Target, small ribosomal subunit protein uS9: MLEFTSQDVKVIHEVGGRKTSRVKVWLRFPGEGKIIVNDKPLEEYFGGRIFFHKIAKKPLELTGMLNQVDVIAQAIGGGVSAQAQALAHGISKALVALKEDWKTLLKKEGLLKRDPREKERKKYGLKRARRAPQYSKR

Starting binder, a nanobody (VHH): EVQLVESGGGVVQPGGSLRLSCVASRITYSTDAMAWYRQTPGNQRDWLATIILTVYPSYADSVKGRFTVSRDNAKNTVYLQMNSLRPEDTALYYCRDEVNEYWGQGTLVTVSS

Backbone model:
């Protein structure tokens, strides 16, 4: 539970990302649970695709803040799946800024990570000189 | 440094209207959320309205339907239109940058016969 006086309103701005999608997020606390994306309610923006509604709401549900904050978002680039994940990422960052204790929970659920690259798969195949830095050392 | 300057306060009769203005002297990108508060002597400041960007206003229940917050980015100005004013609206009115937490100096509104 956040400890605010009745006169304290806080607006937190964060940017979430996924692939080429970027979502600017303004989270207002206290709020009534409104989530607006590109000037439309969340459900209208993503249509009847309930899966994307659930992705976007997950950080708010995990922290118990679903009806305690308002979210204004501007999504740019990528497809709808990437935008939903970028939105969840931005909301998660804003929630951590609101209460640091949520960082462990949100990190455990993968909501604070951008797309990590799987680079270690190349170790055994990469020993070939062709893929090593062979700008021919000239 | 950023200065927020309110204006438009004054004396008005019950049922009257006033429009307050808030101009920032040095606005940066981080003025995306602006708000109005008011304060009576001996009390904490009460939140009244917030506008995010130009199109996402929100209001305290005590002023819904009577007050309208708006914004003119070309003039770097935020407005509070106050209609159907009541004696209990008498207060010092402040604007605030909600993201950067800057306060203005306040403008006095007095509603009395």

The site is a face of the target's β-strands, carrying V11, H13, W26, R28, I36, D70, I72 and Q74, bordered by loop residues including T5, V9 and D39. It mixes greasy and aromatic surface with charged groups. Numbering runs sequentially along each chain, without an antibody scheme.

Nothing here was measured: the structures and all effects on binding are model predictions. Each round mutates the working design, meaning the best binder so far, and is compared with it.

## Round 1: D32V

The binder's D32, in CDR1, lies against target W26. With D32V, the predicted complex is much looser than with the starting design. The model finds no convincing placement for the variant. Valine might seem a natural partner for tryptophan, but this position may need a polar group or dislike branching near the backbone.

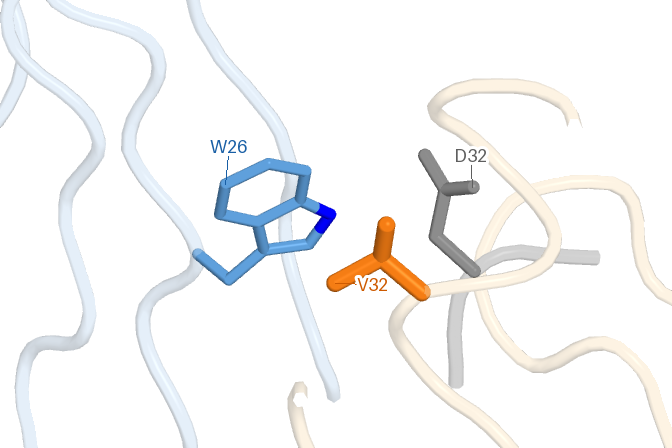
D32V beside target W26, with the old side chain gray, the new one orange and target residues blue. Throughout, dashed lines are the polar contacts of just the one model drawn; the discussion ignores those that don't recur across predictions.

## Round 2: D32L and Y56R

D32L replaces the same neighbor of target W26. Y56R removes a CDR2 tyrosine that rests on target I36, D39 and I72 and hydrogen-bonds to D39, including its backbone. Predicted affinity drops sharply, and again there is no reliable pose. Losing either the acid or the ring could be responsible.

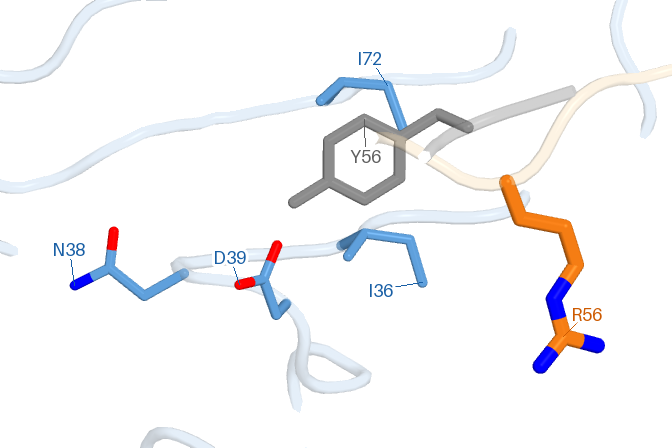
Y56R near target I36, N38, D39 and I72, with the variant laid onto the earlier design's pose.

## Round 3: T50I and E101D

The binder's T50, in CDR2, only grazes target V9, while E101, in CDR3, brushes target K10. Modelled with the target, the T50I/E101D variant looks like a far weaker binder and cannot be placed with confidence. One mutation removes a hydroxyl and the other shortens an acid, but such faint original contacts don't explain the loss.

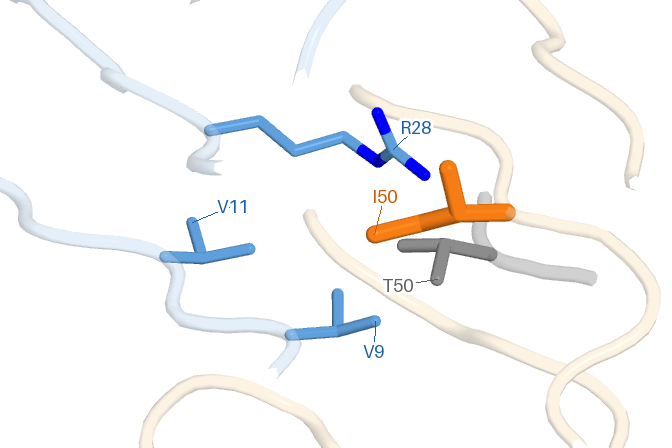
T50I with target V9, V11 and R28.

## Round 4: S58A

S58, in CDR2, makes only glancing contact with target R28. With S58A included, the binder is expected to track the working design closely. The alanine rests against R28, which also gains packing from binder I52 and a hydrogen bond from the Y56 backbone. These contacts may simply offset the lost hydroxyl, and the mutation is not kept.

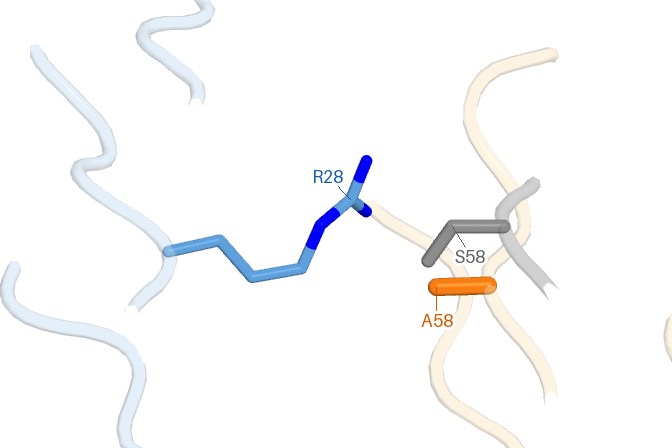
S58A beside target R28.

## Round 5: A33Y

The binder's A33, in CDR1, sits against target V11. The A33Y change seems to hurt predicted binding badly, and no dependable pose emerges. Most likely the interface closes tightly over alanine's methyl group and has no room for a ring. The starting sequence remains the working design.

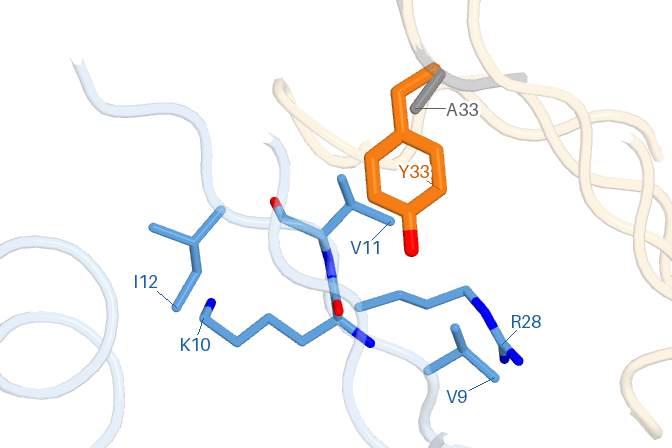
A33Y near target V9, K10, V11, I12 and R28, with the variant laid onto the earlier design's pose.

## Round 6: V55S

V55, in CDR2, lies at the fringe of target D39. The complex bearing V55S is predicted to be tighter than with the working design. The serine makes no lasting target contact, and binder L53 loses its packing on target Q74, so contacts don't account for the gain. A polar residue may just be more comfortable than valine beside an acid. V55S is carried forward.

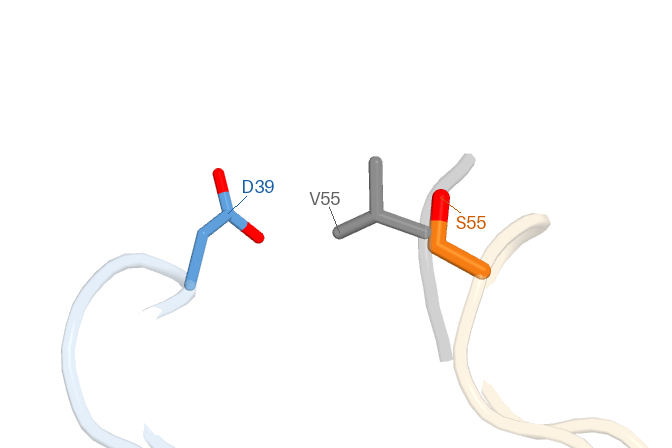
V55S beside target D39.

## Round 7: P57R

P57, in CDR2, has no persistent contact with the target. For the P57R variant, computed affinity rises substantially.

The arginine makes no stable contact either, but the binder shifts. Its S55 now packs against and hydrogen-bonds to target D39, and L53 returns to target Q74. Hydrogen bonds are lost from binder D32 to target W26, from Y56 to D39 and from S58 to R28. Removing proline's backbone constraint plausibly lets CDR2 settle better, though the added charge could also matter. P57R joins the working design.

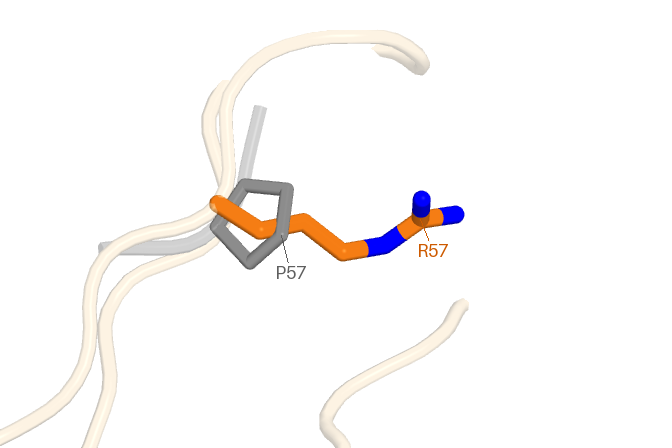
P57R, with no target residue close enough to be drawn.

## Round 8: Y29D

Y29, in CDR1, does not consistently touch the target. In the model, the Y29D variant appears to bind about as well as the working design. The aspartate also stays clear, and binder S55 loses its packing on target D39. A position outside the interface can apparently absorb a big chemical change. The mutation is set aside.

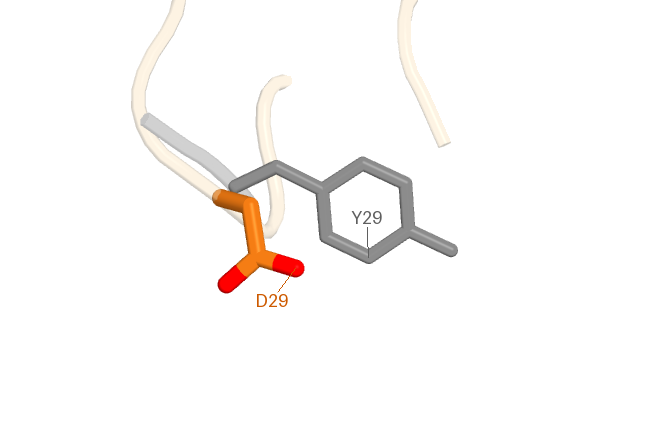
Y29D, with no target residue near enough to show.

## Round 9: Y56I and V99N

The binder's Y56 now lies against target R28, I36, D70 and I72 and hydrogen-bonds to D70. V99, in CDR3, covers target V11 and H13. With both Y56I and V99N, the binder is predicted to fall far short of the working design.

The pose moves: I56 meets target N38, I72 and Q74, while N99 hydrogen-bonds to target W26. Binder I52 loses target V11, and S55 loses its packing on D39. The new contacts probably cannot replace the tyrosine's hydrogen bond and valine's nonpolar fit, though the two effects can't be separated.

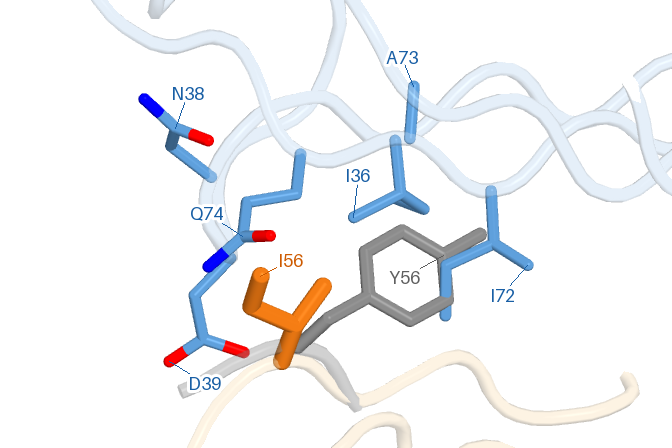
Y56I among target I36, N38, D39, I72, A73 and Q74, with the old binder laid onto the new pose.

## Round 10: D32E

The binder's D32 still leans on target W26. The D32E change seems to do little to predicted binding. Glutamate keeps that contact despite a shift in pose. Set beside the valine result, this suggests that acidic or polar character matters more than exact length. D32 stays.

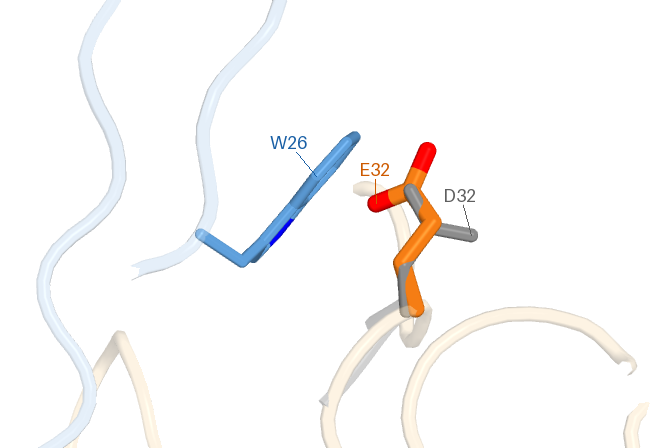
D32E beside target W26.

## Round 11: S55N

The binder's S55 touches and hydrogen-bonds to target D39. The modelled complex with S55N is likely no tighter or looser than with the working design. Asparagine preserves both interactions, so either small hydrogen-bond donor appears adequate. Serine is retained.

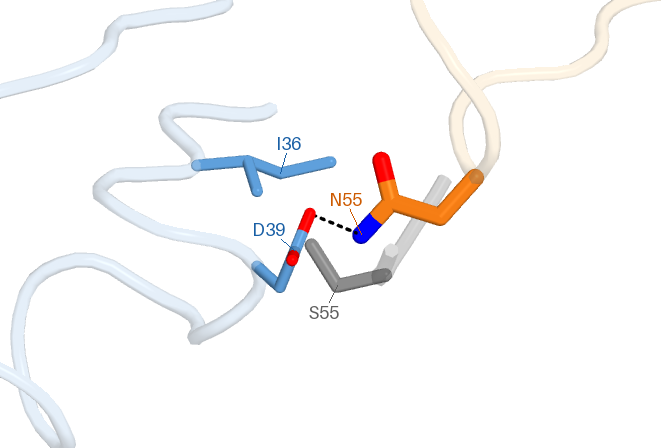
S55N with target I36 and D39.

## Round 12: Y29D and S58T

The binder's Y29 is off the interface, and S58 just skims target R28. With Y29D and S58T together, predicted affinity increases over the working design.

D29 still has no steady partner, whereas T58 packs against R28. Because Y29D alone was neutral in this same background, S58T is the likelier contributor, although it may depend on the pairing. Alanine also reached R28 in an earlier background without benefit, so threonine's combination of methyl and hydroxyl may be what counts. Both mutations are carried forward.

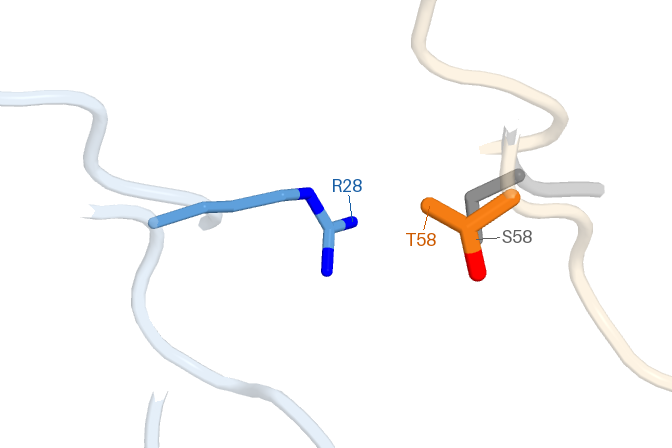
S58T beside target R28.

## Round 13: Y56H

The binder's Y56 contacts target R28, D70 and I72, with a hydrogen bond to D70. Modelled in complex, the Y56H variant is seemingly a much weaker binder.

In the shifted pose, histidine retains only I72. Binder T58 gains a hydrogen bond to target R28, but T50 loses its packing and hydrogen bond there, and L53 comes off I72. The smaller ring probably cannot span this patch and reach D70.

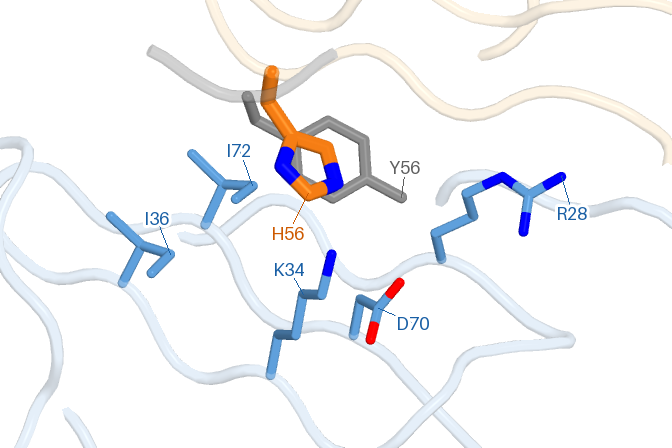
Y56H among target R28, K34, I36, D70 and I72.

## Round 14: Y56I and V99E

Y56I removes the binder's tyrosine from target R28, D70 and I72, while V99E replaces the valine on target V11 and H13. Carrying both, the binder is expected to trail the working design by a wide margin.

It repositions, with I56 on target I72 and Q74, and E99 against H13 and W26, hydrogen-bonding to the latter. Binder R57 gains a salt bridge and a backbone hydrogen bond to target D39, and T58 reaches I72. However, the binder's A33, W47 and T50 lose their contact with V11, packing on V9 and hydrogen bond to R28, respectively. New polar links apparently don't repay the disrupted core, and neither mutation can be singled out.

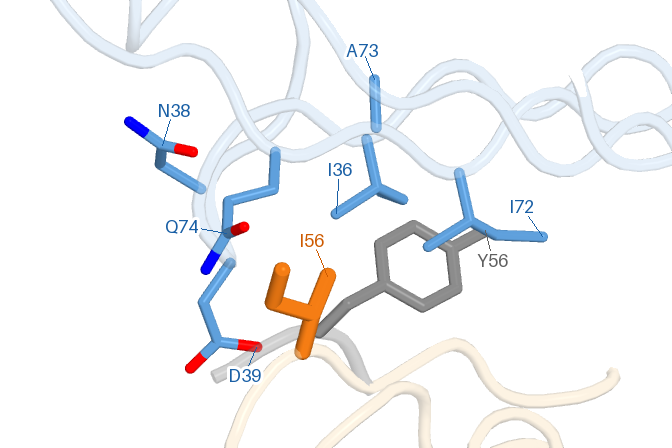
Y56I near target I36, N38, D39, I72, A73 and Q74, with the old binder laid onto the new pose.

## Round 15: V99H

The binder's V99 nestles against target V11 and H13. The V99H change seems to hurt predicted binding severely. The pose shifts, and histidine trades that packing for a hydrogen bond to the V11 backbone. This spot likely prefers a compact hydrophobe, which also fits the paired results with asparagine and glutamate.

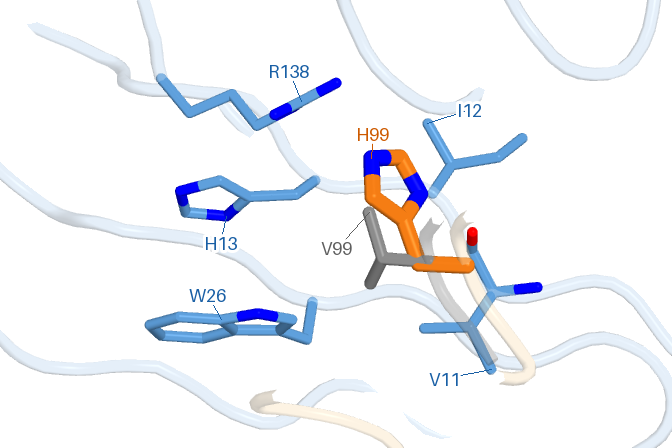
V99H with target V11, I12, H13, W26 and R138.

## The best design and what the target wants

The best design carries Y29D, V55S, P57R and S58T. It has a confidently modelled interface and is predicted to bind far better than the start.

Final binder: EVQLVESGGGVVQPGGSLRLSCVASRITDSTDAMAWYRQTPGNQRDWLATIILTSYRTYADSVKGRFTVSRDNAKNTVYLQMNSLRPEDTALYYCRDEVNEYWGQGTLVTVSS

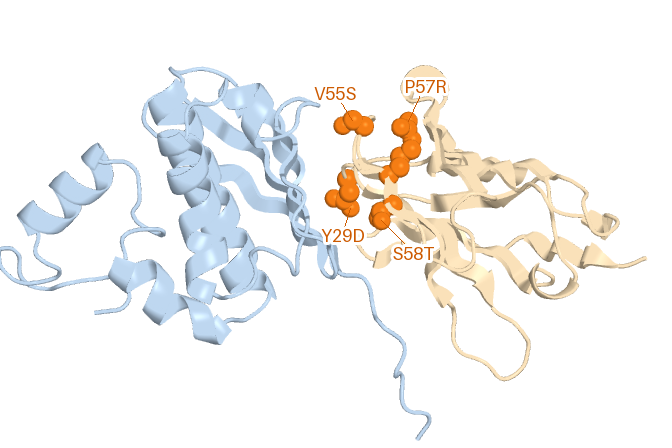
The whole final complex, with the target pale blue, the binder pale orange and side chains that differ from the start as orange spheres.

The predictions favor an interface centered on CDR2. Binder Y56 spans target R28, D70 and I72, while I52 and L53, never mutated here, cover W26 and I72. Around target V11, the model prefers compact nonpolar side chains: alanine at binder position 33 and valine at 99.

At the edges, it favors an acid at binder position 32 beside target W26, serine or asparagine at 55 facing D39, and threonine at 58 against R28. Binder T50 and framework W47 also contact R28 and are sensibly left alone. Arginine is strongly preferred over proline at 57, apparently through an indirect effect, while 29 accepts tyrosine or aspartate.

The predictions argue against valine at 32, bulk at 33, a smaller ring at 56, and trading the packing at 99 for hydrogen bonds.